# Side-chain substitutions in a nanobody against a RimI-like enzyme

Our target is the ribosomal protein S18 acetylase RimI-like enzyme from Deinococcus.

Target sequence: MTDAALPPHCTLRSATSSDAALLARFRALMFQDMGAPLEDGTEAFWAAHFSGAVAEGGYRAVIAEVSGEAVACAGLMVFPTIPTPGDPSGRRAHIQGVYTVPEQRGRGLASAVTRAALRLAQAEGIGSANLNASVMGAGVYERMGFTPAKAPEYRLNLREATL

Starting nanobody, numbered sequentially along the chain: EVQLQASGGGFVQPGGSLRLSCAASGSISSLKVVGWFRQAPGKEREFVSAILTRGSDSSYYADSVKGRFTISRDNSKNTVYLQMNSLRAEDTATYYCAPLGVFFRRSGYAYWGQGTQVTVSS

In silico complex, binder last:
Amino acid sequence: MTDAALPPHCTLRSATSSDAALLARFRALMFQDMGAPLEDGTEAFWAAHFSGAVAEGGYRAVIAEVSGEAVACAGLMVFPTIPTPGDPSGRRAHIQGVYTVPEQRGRGLASAVTRAALRLAQAEGIGSANLNASVMGAGVYERMGFTPAKAPEYRLNLREATL
Amino acid sequence: EVQLQASGGGFVQPGGSLRLSCAASGSISSLKVVGWFRQAPGKEREFVSAILTRGSDSSYYADSVKGRFTISRDNSKNTVYLQMNSLRAEDTATYYCAPLGVFFRRSGYAYWGQGTQVTVSS
């Protein structure tokens, strides 16, 4: 199913640096939904980050509004890569921060904001995109054409590692 | 590097008010966000309030001070303020101002300056 059929009174827009507080609020709410307590000051810390990152182009976001009120978002980060003949762009998009307020869930908004973010990357000539999907969210992304990675990602905490 | 200096502390009775100032040696908009923090003897430094210093002036407060404290800024004077009302004994602490990222460093440390003492007692 395409996202051409948005819910009634829903519009999509690109975030500007004026949306930094909104993006930080949605990120804080996302963590609260996951049961991850936030230290005081964290939302302010994120708002400051988004203000710079959006203004400078290091973070982009799509915001969904229903009747003029922001209800969902998806973030887009772009990373340099070594170009290949199969993907000469030398860039990869990473989708993150997909969030929909509880009262607007089940209406396809997560898919809509994610697809809009992917279209921004595609319009810039970026050849590939990735994300980390929760178990609950994987079906949404598979219907968009994402496939699971063939090999697991390994992570190392360099702040604590002995090398 | 922009330096921040807190001032305006003092002795006050419970229920009283004080206004703290955080003066910067340069543009506070370059810092993006300035925070107020406090540390009572024998306790860890804790977040009190923060304000964005670039773009909107969105403000943030710890739960323990919401409704009693108000943060504000004047970019033309490169100063951030903390208006503290309805003060309580538990607000007694040394108050510091710093860029917010300084507070969240886990393994590093930052120059915090001397701070300004607020003492609330009858």

All the structures and binding effects here come from computation, and none from experiment.

## 1. F104I

We begin in the nanobody's CDR3 loop with F104I, a substitution that is predicted to weaken binding. In the parent, meaning our best design so far, Phe104 lies against the target's Glu39, Gly41, Thr42 and Phe45, where a loop runs into a helix. With isoleucine there, the nanobody cannot be placed reliably on the target. Isoleucine is still hydrophobic, so we can infer that the broad, flat shape of the ring matters too. We keep Phe104.

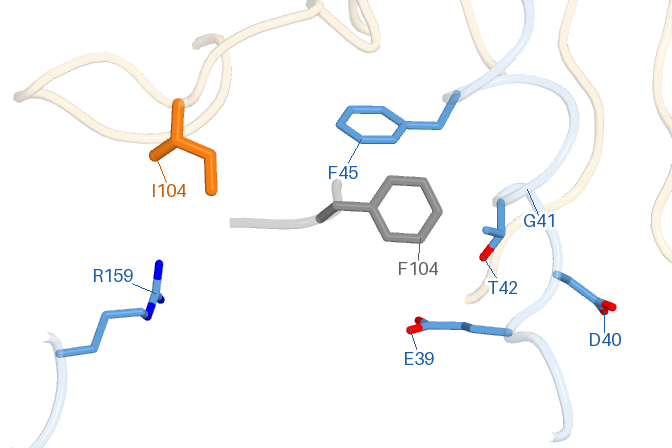
F104I laid onto the parent's pose, with the old side chain in gray, the new one in orange, and target residues including Glu39, Thr42 and Phe45 in blue. Dashes in these pictures mark polar contacts in a single prediction; the text goes by what most predictions agree on, which may be fewer bonds.

## 2. R106E

Two residues further along CDR3 we have R106E, and this mutant scores far below the parent. Arg106 has no consistent contact with the target, yet reversing its charge leaves the binding geometry uncertain. The target's site includes the acidic Glu39, Asp40 and Glu43, so repulsion at a distance may contribute, but the contacts offer no explanation.

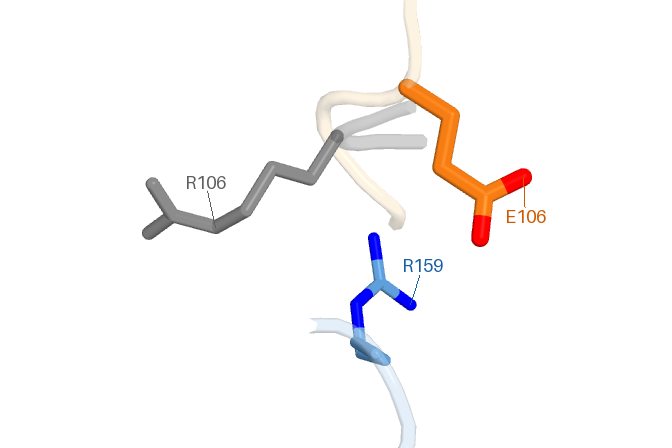
R106E superimposed on the parent's pose, with the target's Arg159.

## 3. R106Y

At the same position, R106Y is predicted to bind worse than the parent. Again there is no lasting contact to lose, and again no dependable complex emerges. Tyrosine removes the positive charge without adding a negative one, and it costs less than glutamate. That order fits an electrostatic role for Arg106, although an effect on loop shape is also possible. The arginine stays.

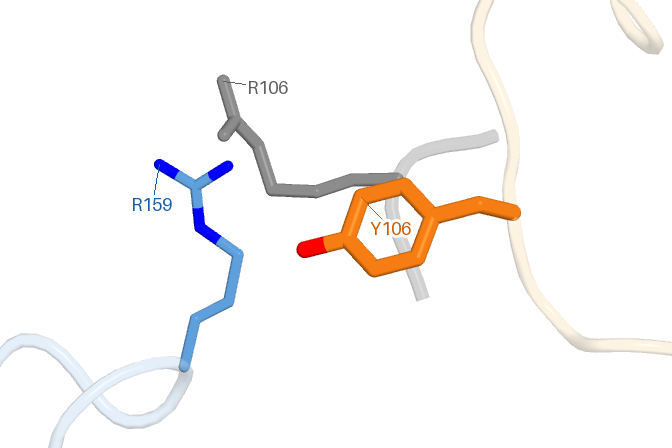
R106Y, shown with the target's Arg159.

## 4. F103K

Next comes F103K, also in CDR3, which is predicted to be strongly deleterious. Phe103 only grazes the target's Glu39 and Asp40, and you might expect a lysine to suit those acidic neighbors. Instead, the mutant has no well-defined position on the target. Such faint contacts hardly account for so large a loss, so perhaps the ring helps organize the loop or the nonpolar surface it presents.

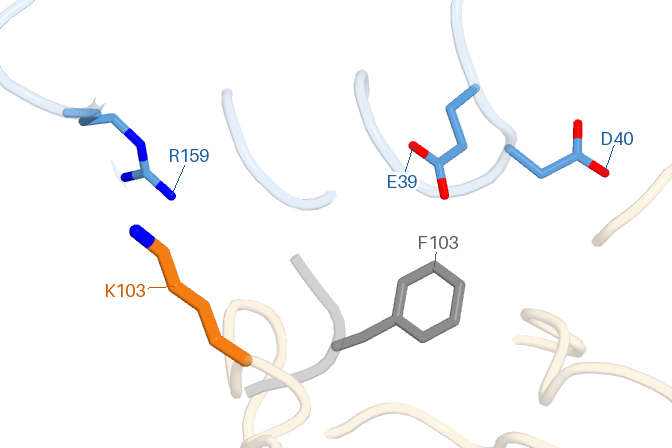
F103K placed on the parent's pose, with the target's Glu39, Asp40 and Arg159.

## 5. L100A

Near the start of CDR3, L100A is predicted to strengthen binding. Leu100 touches Ala44 and Phe45 on the target's helix, while the smaller alanine keeps only Phe45. Meanwhile Lys32, in the nanobody's CDR1, gains contact with the target's Ala48 and Gly52. A plausible reading is that trimming the leucine lets the nanobody settle more closely along the helix, so a contact given up in one place is repaid elsewhere. This mutant becomes the parent.

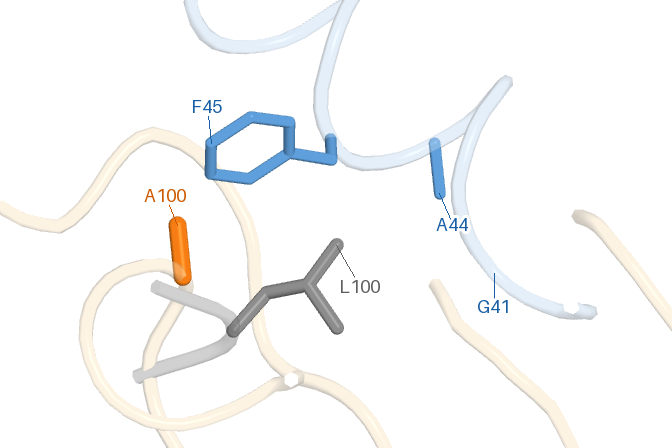
L100A beside the target's Gly41, Ala44 and Phe45.

## 6. F104A

With Ala100 in place, we return to position 104, where F104A is predicted to bind much worse. The ring's contacts with the target's Glu39, Gly41, Thr42 and Phe45 disappear, the nanobody shifts, and Ala104 ends up against the target's Arg25. The damage spreads: the nanobody's Lys32, Leu52 and Ala100 separate from the target's Ala48, Ala47 and Phe45, respectively. This suggests that Phe104 anchors the whole arrangement in a way a methyl group cannot, and the parent is retained.

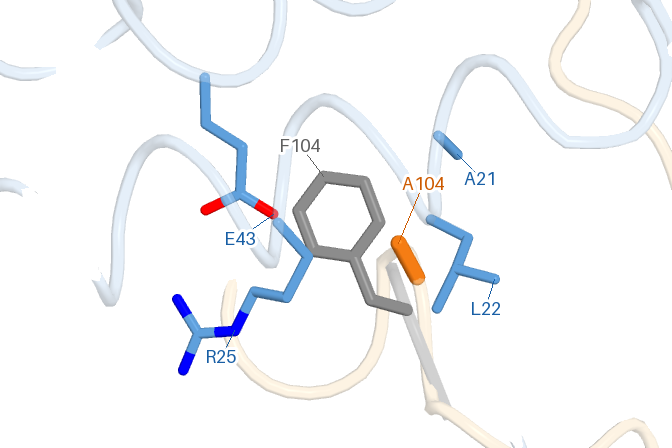
F104A with the parent laid onto the mutant's pose, showing the target's Ala21, Leu22, Arg25 and Glu43.

## 7. S58T

Now we move to CDR2, where S58T is predicted to be beneficial. Ser58 makes only glancing contact with the target's Ala21, on a neighboring helix, whereas threonine rests firmly against it. The nanobody's Lys32 also picks up the target's Ser51. Threonine keeps the hydroxyl and adds a methyl group, which probably supplies just enough nonpolar surface to meet the alanine. We carry Thr58 forward together with Ala100.

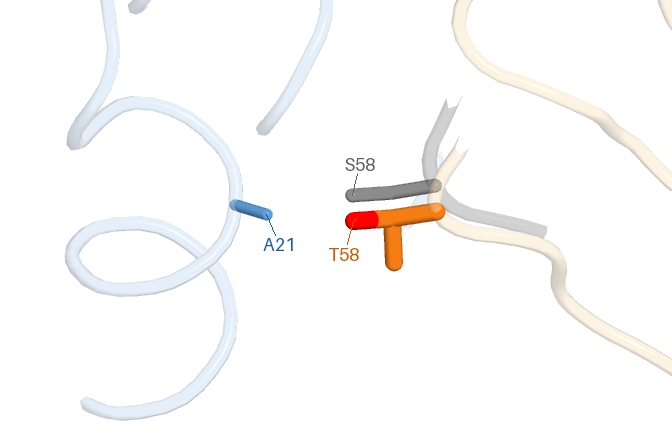
S58T next to the target's Ala21.

## 8. F103Y

Back in CDR3, F103Y scores far below the new parent. Notice that in this parent Phe103 sits against the target's Phe45. Tyrosine keeps no stable contact with the target, and the nanobody moves: its Phe104 loses the target's Gly41, while its Ala62 meets the target's Asp40. The only chemical difference is a hydroxyl, so the likely trouble is extra length and polarity at a snug, nonpolar contact.

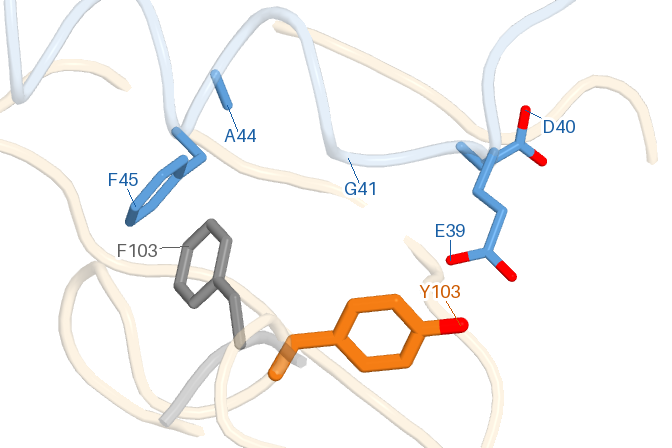
F103Y with the target's Glu39, Asp40, Gly41, Ala44 and Phe45.

## 9. F103M

What about methionine at that position? F103M is predicted to weaken binding substantially. Met103 still reaches the target's Phe45, so merely keeping the contact is not enough, and a flexible chain may be a poor replacement for one aromatic ring against another. The nanobody's Asp63 also comes close to the target's Asp40, bringing like charges together. Either effect could contribute, and this mutant does not separate them.

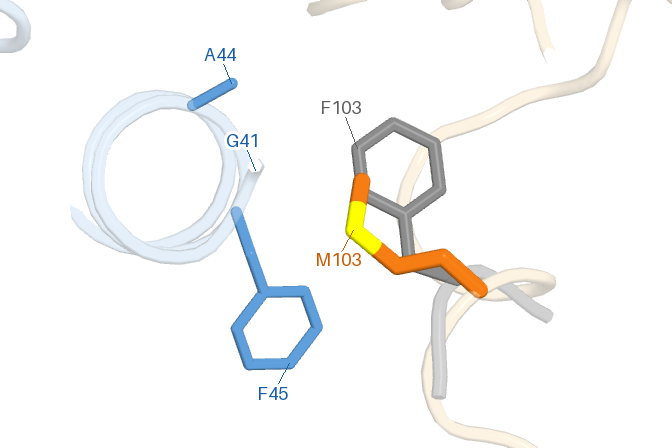
F103M near the target's Gly41, Ala44 and Phe45.

## 10. K32N

Turning to CDR1, we find that K32N is predicted to be deleterious. Lys32 stretches along the target's Ala48, Ser51 and Gly52, and the shorter asparagine keeps Ala48 and Ser51 but loses Gly52. None of these partners is charged, so the lysine is probably useful for its reach and its hydrocarbon stem, which can lie over small residues on a helix. Lys32 remains.

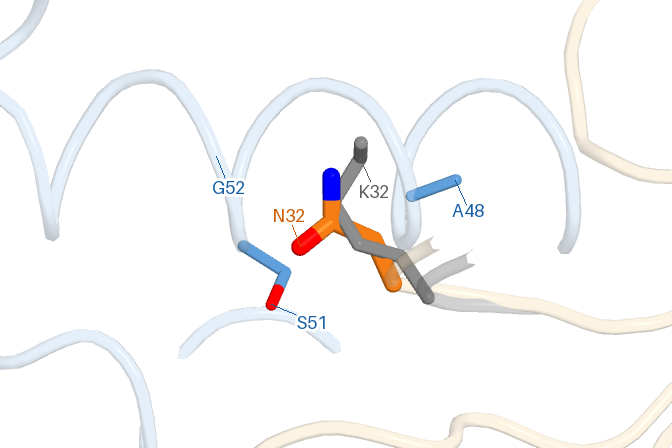
K32N alongside the target's Ala48, Ser51 and Gly52.

## 11. F103G

F103G removes a CDR3 side chain altogether, and the mutant is predicted to bind far worse. The contact with the target's Phe45 is gone, and the nanobody's Lys32 also lets go of the target's Ala48. Glycine may loosen the loop as well as leave a gap. Taken with lysine, tyrosine and methionine, it points to a specific preference for a plain phenyl ring, so we keep Phe103.

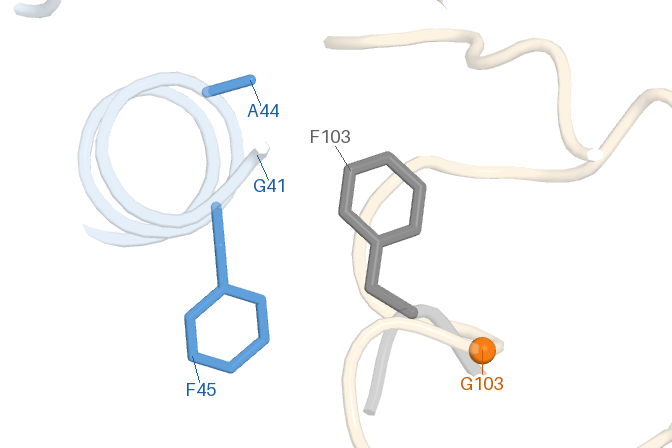
F103G with the target's Gly41, Ala44 and Phe45.

## 12. T58W

In CDR2, T58W scores far below the parent. Thr58 fits against the target's Ala21, but with tryptophan the prediction settles on no trustworthy arrangement, so we have no new contacts to read. The simplest inference is limited space: there seems to be room for the methyl that threonine adds to serine, but not for an indole. We stay with threonine.

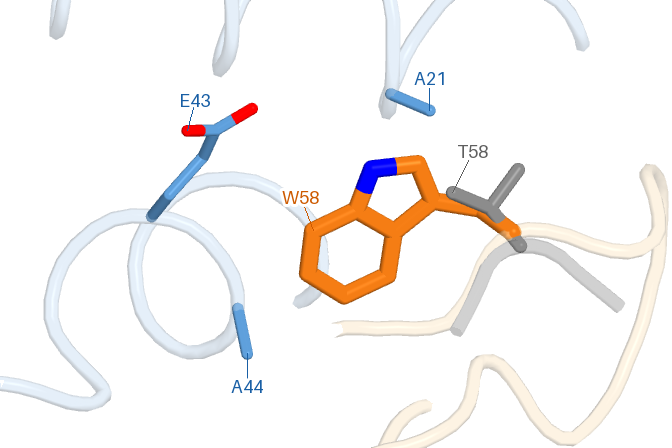
T58W overlaid on the parent's pose, with the target's Ala21, Glu43 and Ala44.

## 13. L52G

Still in CDR2, L52G is predicted to be highly deleterious. In the current parent, Leu52 leans on the target's Ala47. Glycine has no side chain to offer, and the nanobody's placement becomes uncertain. Because an alanine projects so little from its helix, the binder presumably has to supply most of the bulk that closes this part of the interface.

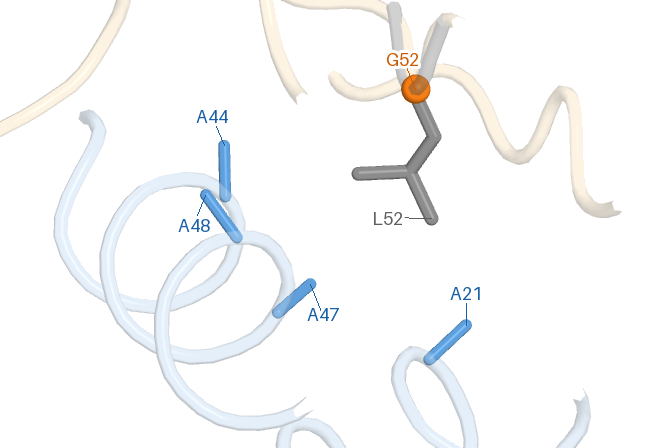
L52G laid onto the parent's pose, with the target's Ala21, Ala44, Ala47 and Ala48.

## 14. F104H

F104H puts a different ring into CDR3, and it is predicted to weaken binding greatly. The nanobody adopts another pose, with His104 against the target's Leu22 and Arg25 in place of the patch from Glu39 to Phe45. Histidine is flat and aromatic, but smaller and more polar than phenylalanine. Together with isoleucine and alanine, it suggests that this position needs size, flatness and nonpolar character all at once. The parent is unchanged.

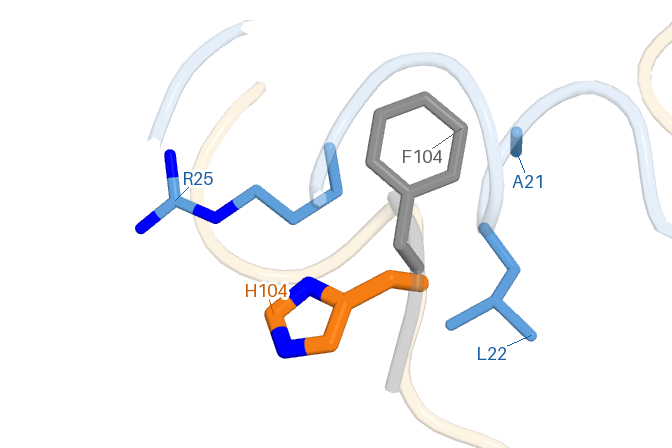
F104H with the parent superimposed on the mutant's pose, showing the target's Ala21, Leu22 and Arg25.

## 15. L52S

With L52S in CDR2, the nanobody is predicted to bind much worse. Where leucine covers the target's Ala47, serine yields no reliable model of the complex. Serine lacks glycine's unusual backbone freedom, so flexibility alone is unlikely to explain both results. What the two mutants share is a loss of hydrophobic bulk, and neither is kept.

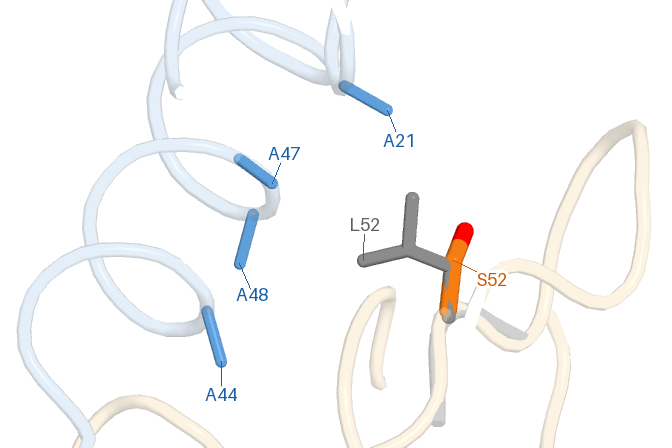
L52S placed on the parent's pose, with the target's Ala21, Ala44, Ala47 and Ala48.

## 16. L52M

At the same position, L52M scores above the parent. Methionine preserves leucine's contact with the target's Ala47 and extends to its Ala21, while the nanobody's Val33 gains contact with that same Ala47. The longer, unbranched side chain appears to bridge the two helices while providing the nonpolar bulk that glycine and serine lack. We keep Met52.

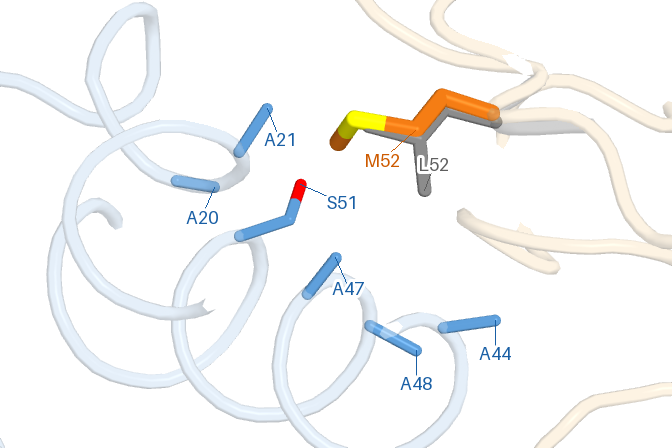
L52M among target residues including Ala21, Ala47, Ala48 and Ser51.

## What this target wants from a binder

The best design overall combines L100A, S58T and L52M, and it is predicted to bind far better than the starting nanobody, with a confidently modelled interface.

Final sequence: EVQLQASGGGFVQPGGSLRLSCAASGSISSLKVVGWFRQAPGKEREFVSAIMTRGSDTSYYADSVKGRFTISRDNSKNTVYLQMNSLRAEDTATYYCAPAGVFFRRSGYAYWGQGTQVTVSS

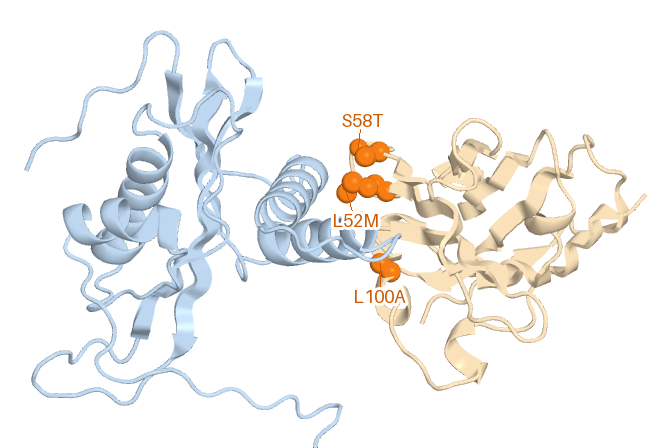
The final complex, with the target in pale blue, the nanobody in pale orange, and the side chains changed by L100A, S58T and L52M as orange spheres.

The predictions favor a close, largely nonpolar fit to a surface rich in alanine and glycine. Around the target's Phe45, they favor phenylalanine at binder positions 103 and 104, with a small alanine at 100. Toward the target's Ala21 and Ala47, they favor a long hydrophobic methionine at binder position 52 and a compact threonine at 58. Further along the helix, the binder's Lys32 provides the reach to cover the target's Ala48, Ser51 and Gly52.

Other contacts complete the modelled interface, although no substitution tests them. The binder's Val33 meets the target's Ala47 and Ala48, its framework Phe47 meets the target's Asp40 and Gly41, and its Tyr60 meets the target's Glu43 and Ala44. The binder's Arg54 hydrogen-bonds to the backbone and side chain of the target's Ser51.

The predictions argue against replacing either of the binder's CDR3 phenylalanines, even with close relatives, and against a tiny side chain at 52, a very bulky one at 58, or a shorter polar one at 32. They also favor keeping the binder's Arg106, and especially avoiding an acid there, even though it makes no lasting contact. The predicted gains all come from modest adjustments of size and shape that leave the aromatic anchors in place.